# Remodelling a nanobody against bacterial polynucleotide kinase

The starting design was a 122-residue nanobody that did not settle into any well-defined position on its target, a bacterial polynucleotide kinase (possibly a single domain of it). All the structures and binding effects described here came from computational prediction, and none was measured.

Target sequence: MNKTIFVDIDGTIFKQKANLSDVFNEDLEILPGVKEAFDSWNWKGYRIIITTGRKESTREATERSLKSAGLFWDHLLMGLDAGGQRIVINDHNPHYPANKTARSFEVGRDEGFGEDLINV

Starting nanobody: EVQLQASGGGFVQPGGSLRLSCAASGAIPSNSSMGWFRQAPGKEREFVSAIGSMSSGFHYYADSVKGRFTISRDNSKNTVYLQMNSLRAEDTATYYCAWKRSRFSVYGGLYWGQGTQVTVSS

Structure prediction before any mutation:
Amino acid sequence: MNKTIFVDIDGTIFKQKANLSDVFNEDLEILPGVKEAFDSWNWKGYRIIITTGRKESTREATERSLKSAGLFWDHLLMGLDAGGQRIVINDHNPHYPANKTARSFEVGRDEGFGEDLINV
Amino acid sequence: EVQLQASGGGFVQPGGSLRLSCAASGAIPSNSSMGWFRQAPGKEREFVSAIGSMSSGFHYYADSVKGRFTISRDNSKNTVYLQMNSLRAEDTATYYCAWKRSRFSVYGGLYWGQGTQVTVSS
């Protein structure tokens, strides 16, 4: 079954920044397992929506960093509230009551992705 | 340009094994990866397994085959193998080898060889 992945940038894809100006730095450190997860998700045909608290004015720099890291995505949704919850609401098909249609994962800041996310 | 030749399909009884081979001709970029898809009659093509770029070596499996199938690579022969064990009737399909020009298929960079038929039946 195809899935849509919502995935954050700072502390999740890239190591969390100490300074706001560092979003313009091209030498961002991609976290462990992230390249492998994106590769797995793309092989499986999943849609990838990158979500971020970074402001829209940093879109060009953010996209350059993501491309430089070798990542591909379907949509980039910027300007979300920093530190706020990401809540997903989806319906289920009553003909398939055991099928989960919304899942969530909270990773430790800067820890990268393990096998459970790579193979989701 | 990379060209793919898939082989190794056949008829096998449930519980049996087969090994598929996918030989790639030409230079394979270091950021590319190779994988297997399958398509049963009347169904959409589905992902089976993939091996990551030459530098990463990471192995990916669909849930339906995890633990039964093993993907591997022989870089000296530019060949990827799919060892299929504990085969079941639902594994019956045409198996396609695929190569991604990029490790992410953003630009529609999947290249397909001819499929090889795997039939699992008593």

Residues are numbered sequentially along each chain, not by an antibody scheme. Each mutant was built from, and compared with, the best design up to that point, called the working design.

## 1. Mutant G108R

G108R replaced a flexible CDR3 glycine, which had no assignable contacts, with a long, positively charged arginine. The mutant was expected to be a weaker binder and was dropped. Its placement was also uncertain, so no contact explained the loss.

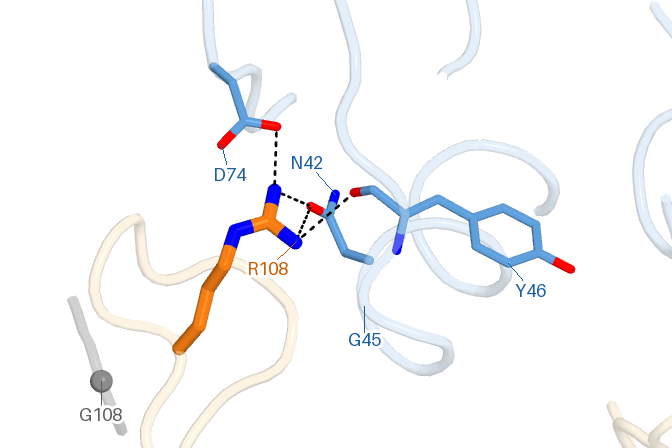
G108R with target N42, G45, Y46 and D74, showing the old residue in gray, the new one in orange and the target's residues in blue. Here and below, any dashes link polar atoms that lie close in one sampled model; the discussion ignores those that don't recur across predictions.

## 2. Mutant F58N, R103Y, F104Y, S105P

F58N removed an aromatic ring from CDR2, while R103Y, F104Y and S105P gave CDR3 two tyrosines and a stiff proline. None of the old residues had known partners. Weaker binding was expected, and the starting design stayed. With still no reliable pose, the cause remained open.

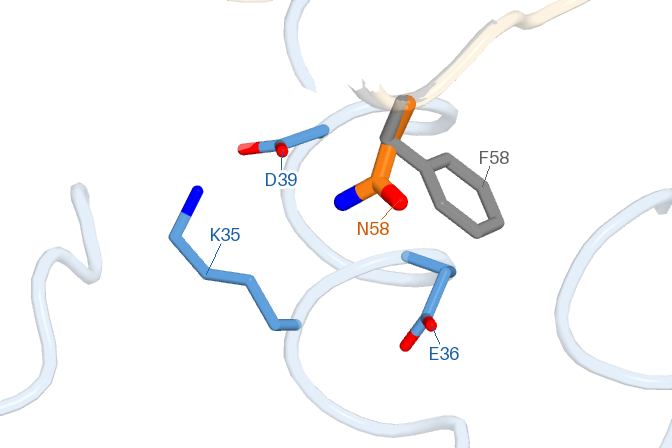
F58N with target K35, E36 and D39, the old binder superimposed on the new pose.

## 3. Mutant F58N, S102Y

Here F58N was paired with S102Y in CDR3, again at positions without defined contacts. This mutant, too, was expected to be a weaker binder and was set aside. It found no clear seat on the target. F58N was common to both losses but was never tested alone.

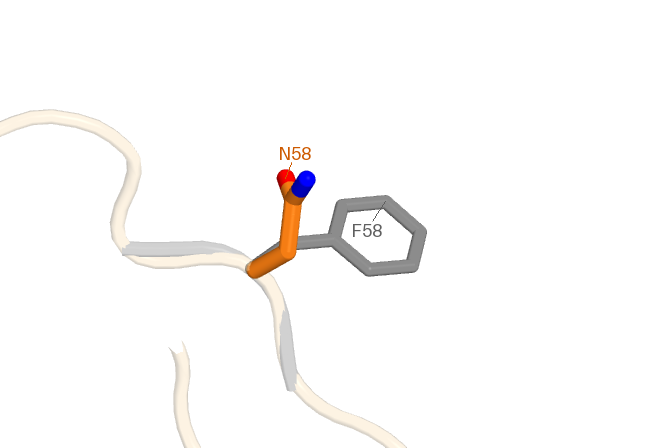
F58N, the old binder superimposed on the new pose, with no target residue near enough to draw.

## 4. Mutant R103W, F104G, Y107R, G108R

R103W, F104G, Y107R and G108R rearranged the rings and charges of CDR3, whose contacts were still undefined. The result was expected to be a stronger binder, and it became the working design.

A pose now emerged. Binder W103 lay against target F72, and G104 brushed target N42 and F72. Binder R107 formed a salt bridge with target D74, despite the like charge of target R47 nearby, while R108 made no consistent contact. The aromatic packing and charge pair plausibly anchored the loop, although no single mutation could be credited.

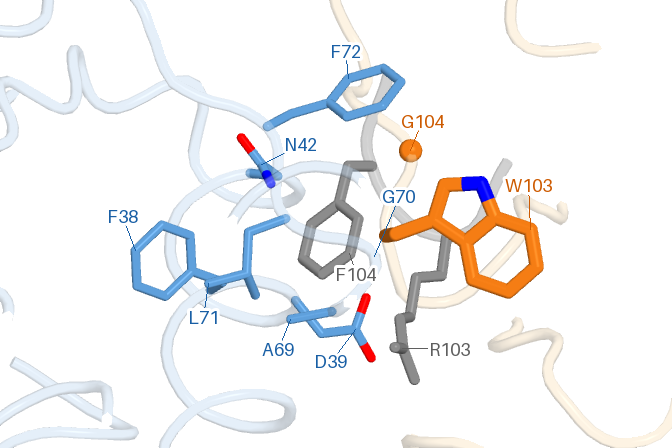
R103W and F104G with target residues including D39, N42, G70 and F72.

## 5. Mutant A98Y, S102N

A98Y enlarged a CDR3 alanine that rested on target W43, and S102N changed a serine that grazed target D39. A far weaker binder was expected, so neither mutation was kept. The defined pose disappeared, perhaps because a tyrosine ring could not fit where a methyl group had met the tryptophan.

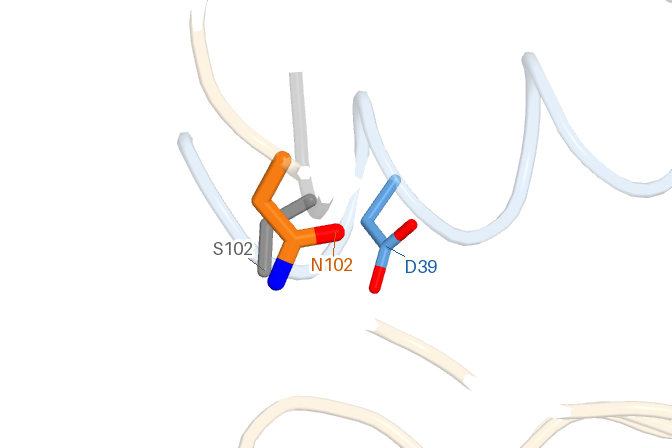
S102N with target D39, the mutant superimposed on the earlier pose.

## 6. Mutant A50T, S56K

In CDR2, A50T altered another alanine lying against target W43, and S56K replaced a serine in contact with target E36. The pair was expected to make a much weaker binder and was discarded. The nanobody could no longer be placed reliably. Lysine beside glutamate looked reasonable, so crowding by the branched threonine was the likelier cause, though unproven.

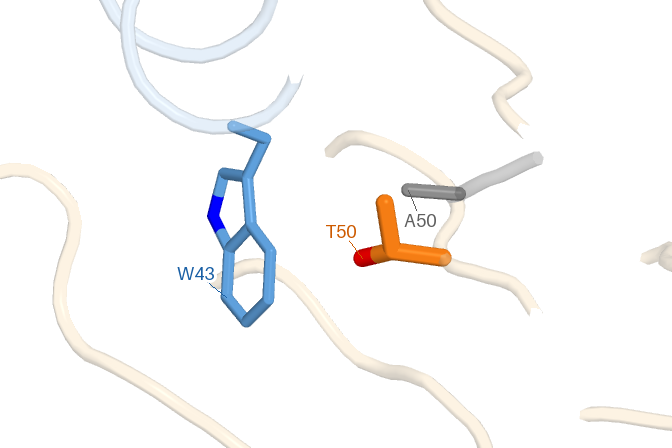
A50T with target W43.

## 7. Mutant G35T, F58I

G35T added a side chain to a CDR1 glycine in glancing contact with target W43. F58I removed the ring that sat against target E36 and I118. This mutant was expected to bind far more weakly, and the working design stood. No dependable pose remained, which could have reflected crowding near the tryptophan, lost aromatic packing, or both.

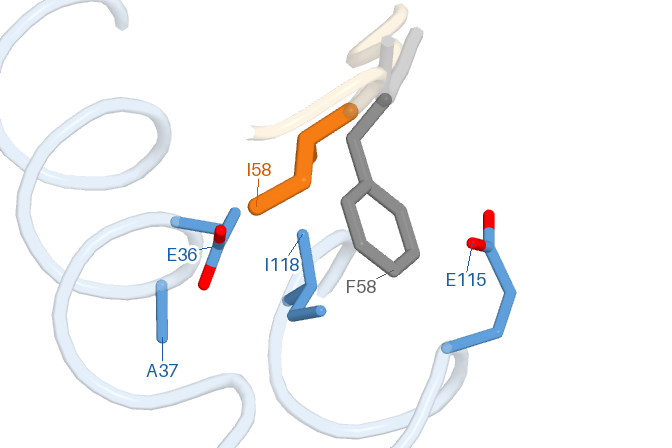
F58I with target E36, A37, E115 and I118, the mutant superimposed on the earlier pose.

## 8. Mutant G35Y

G35Y alone put a tyrosine in place of that glycine at the edge of target W43. It was expected to give a far weaker binder and was not retained. This one change was enough to unsettle the pose, suggesting that the glycine's value lay in the room it left for the target's tryptophan.

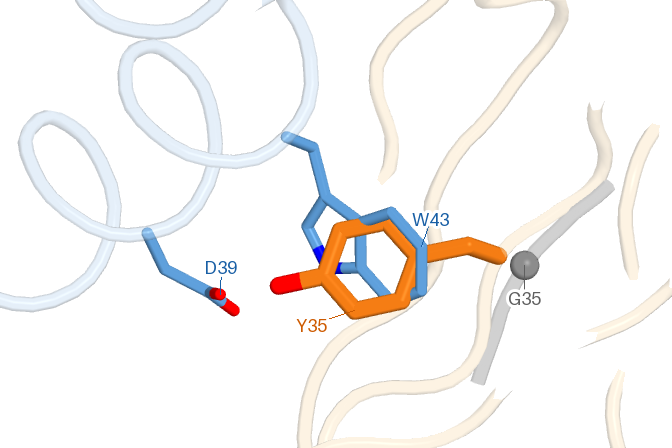
G35Y with target D39 and W43, the mutant superimposed on the earlier pose.

## 9. Mutant G35N, V106D

G35N placed an amide at the same position, while V106D put a negative charge where a CDR3 valine had leaned on target W43. Binding was expected to be much weaker, and both were dropped. The placement again became uncertain. Asparagine may have crowded the tryptophan, and a carboxylate, which is costly to strip of water, was probably a poor substitute for valine.

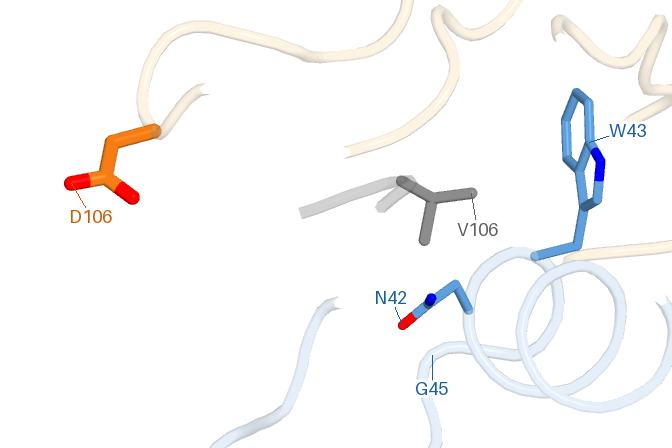
V106D with target N42, W43 and G45, the mutant superimposed on the earlier pose.

## 10. Mutant S105G, G109N

S105G trimmed a CDR3 serine that only skimmed target N42 and F72, and G109N changed a glycine with no lasting target contact. Expected to be a stronger binder, this mutant became the working design.

Binder G105 made a main-chain hydrogen bond to the backbone of target G70, whereas N109 found no regular partner. Glycine reaches backbone angles that are difficult for other residues, and it may have let the loop turn toward the target. An indirect contribution from N109 remained possible.

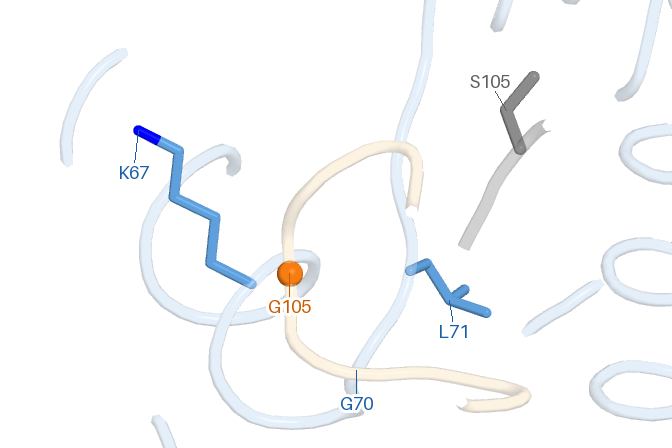
S105G with target K67, G70 and L71, the old binder superimposed on the new pose.

## 11. Mutant R107K

R107K exchanged one positive side chain for another. The arginine had paired with target D74, lain against target F72, and hydrogen-bonded to target N42 and the backbone of target Y46. The mutant was expected to bind about equally well, so the working design kept arginine.

Lysine preserved the target D74, F72 and Y46 interactions and added packing against target I48 and D74, but it lost the N42 bond and sat near positive target R47. Binder R108 gained a backbone hydrogen bond to target N42 and contact with target G45. Either long cation apparently served at position 107.

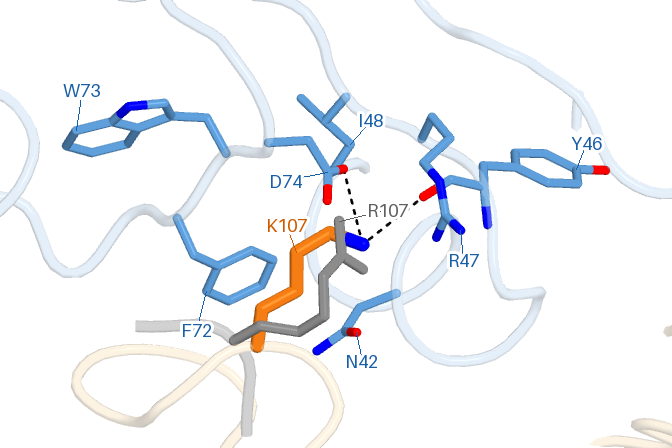
R107K with target residues including N42, Y46, R47, F72 and D74.

## 12. Mutant S33V, G35V

S33V removed a CDR1 hydroxyl that hydrogen-bonded to target D39 and W43, from a serine that also packed against that tryptophan. G35V replaced the glycine bordering the same ring. Together they were expected to produce a far weaker binder and were left behind. The pose was lost. Valine's side chain could not replace the hydrogen bonds, though bulk at position 35 might alone have sufficed.

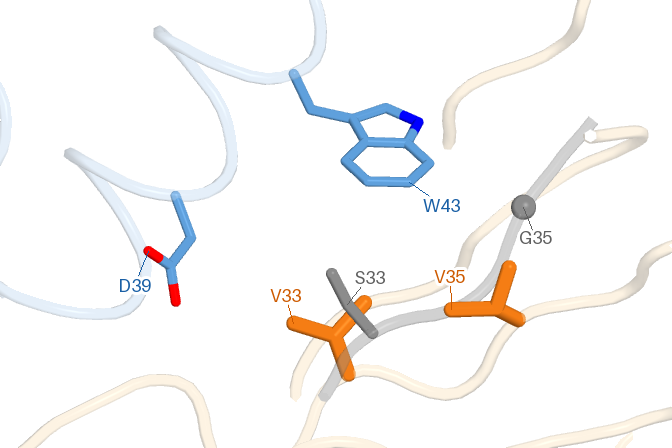
S33V and G35V with target D39 and W43.

## 13. Mutant L110F

L110F turned a CDR3 leucine lying against target W43 into phenylalanine. A stronger binder was expected, and the mutation joined the working design. F110 met the same tryptophan, so the gain probably came from a better fit, with a flat aromatic ring complementing the indole more closely than a branched chain had.

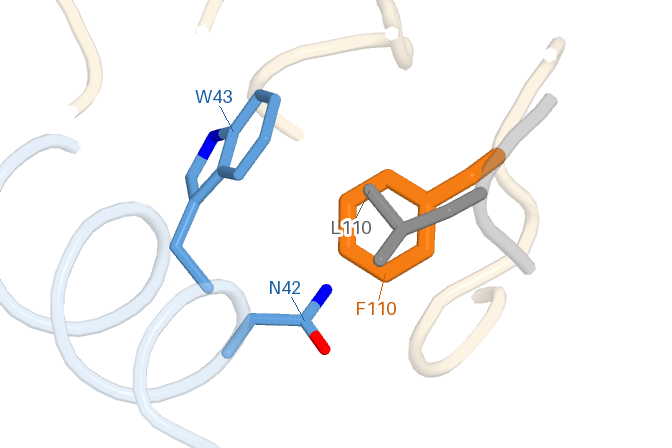
L110F with target N42 and W43.

## 14. Mutant S56V, R108G

S56V changed the serine touching target E36, and R108G restored glycine where arginine had made a backbone hydrogen bond to target N42. Expected binding was essentially unchanged, and the working design stayed as it was. V56 had no persistent contact, while G108 kept the hydrogen bond, which needed no side chain. Unless opposing effects cancelled, neither old side chain contributed much.

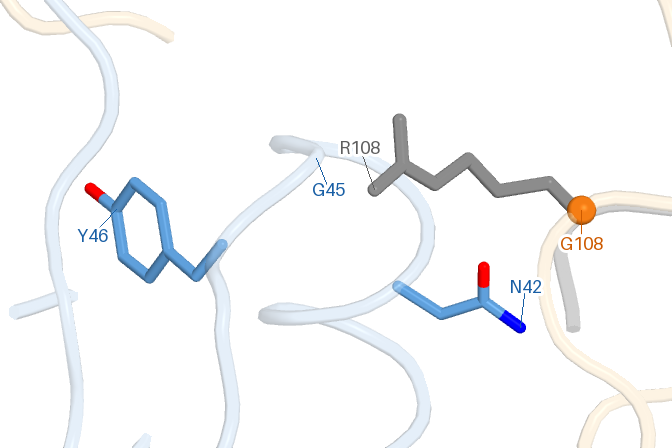
R108G with target N42, G45 and Y46.

## 15. Mutant G35M, G52D, R101I, R108P

G35M replaced the glycine beside target W43, G52D and R101I changed residues in light contact with target D39, and R108P altered the residue whose backbone bonded to target N42. The combination was expected to be a much weaker binder and was rejected.

It had no trustworthy pose, and several causes were plausible. Methionine could have crowded the tryptophan, aspartate could have repelled target D39, and proline both restricts the backbone and lacks an amide hydrogen to donate.

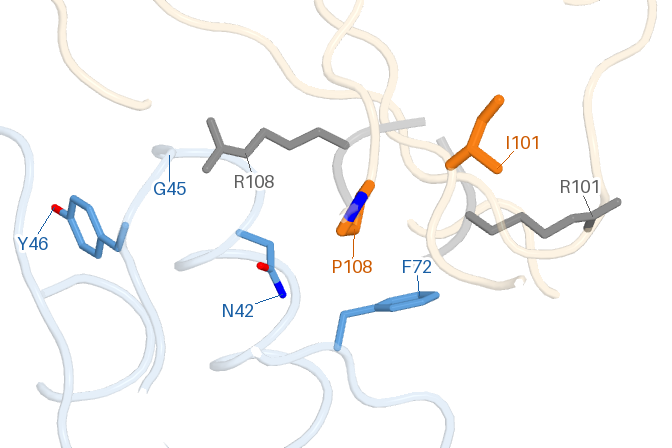
R108P and R101I with target N42, G45, Y46 and F72.

## 16. Mutant S33P, S56I, G105R, F110W

S33P removed the serine bonded to target D39 and W43, and S56I changed the one beside target E36. G105R replaced the glycine bonded to target G70, and F110W enlarged the ring against target W43. Far weaker binding was expected, and none was carried forward. The nanobody lost its defined position, possibly through missing hydrogen bonds, a less pliable CDR3 or an oversized ring, but these could not be separated.

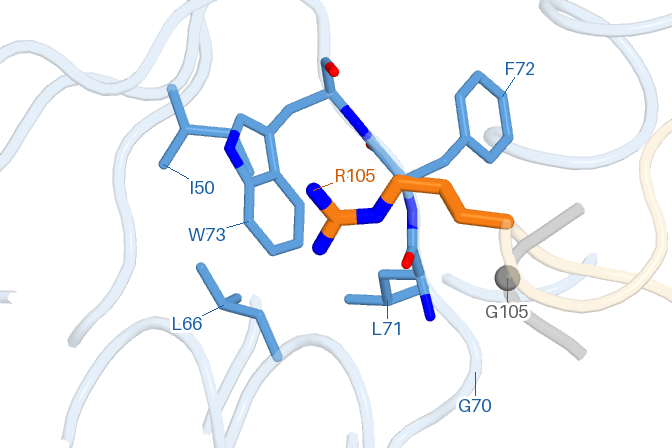
G105R with target residues including L66, G70, L71 and F72, the mutant superimposed on the earlier pose.

## The final design and what the target wanted

The best design overall was mutant 13, carrying R103W, F104G, S105G, Y107R, G108R, G109N and L110F, all in CDR3. It was expected to be a far stronger binder than the start, although its interface was predicted with only moderate confidence.

Final nanobody: EVQLQASGGGFVQPGGSLRLSCAASGAIPSNSSMGWFRQAPGKEREFVSAIGSMSSGFHYYADSVKGRFTISRDNSKNTVYLQMNSLRAEDTATYYCAWKRSWGGVRRNFYWGQGTQVTVSS

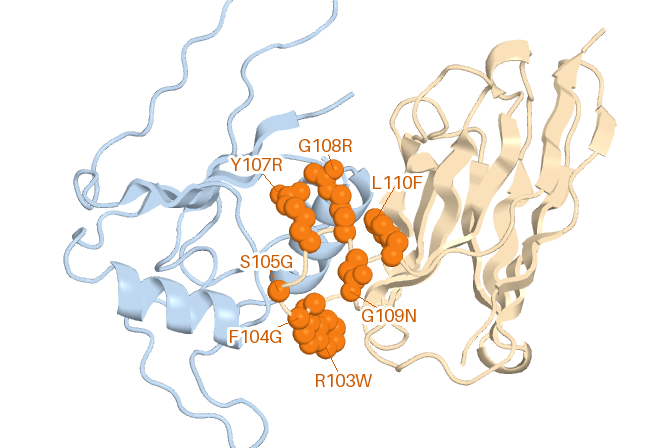
The whole final complex, with the target pale blue, the binder pale orange and side chains that differ from the start as orange spheres.

Above all, the predictions favored a snug pocket around target W43. Binder F37, F47 and F110 supplied aromatic walls, while small G35, A50 and A98 appeared to leave room for the ring. Beside it, target D39 took polar partners: hydrogen bonds from binder S33, Y60 and S102, and a salt bridge from binder K100.

In CDR3, the models favored a long positive side chain at 107, either arginine or lysine, facing target D74, and glycines at 104 and 105 bonding to the backbone of target G70. Binder W103 ended up against target K35 instead of F72, so its role was less settled. Farther out, binder F58 covered target E36 and I118, and binder D63 paired with target K3. Binder positions 56 and 108 tolerated at least some change.

The predictions argued most clearly against adding a side chain at binder position 35: every mutant that did so was expected to bind far more weakly, though only tyrosine was tested alone. On the less direct evidence of combined mutations, they also disfavored enlarging binder A50 or A98, removing the hydroxyl of S33, and placing a negative charge at 106.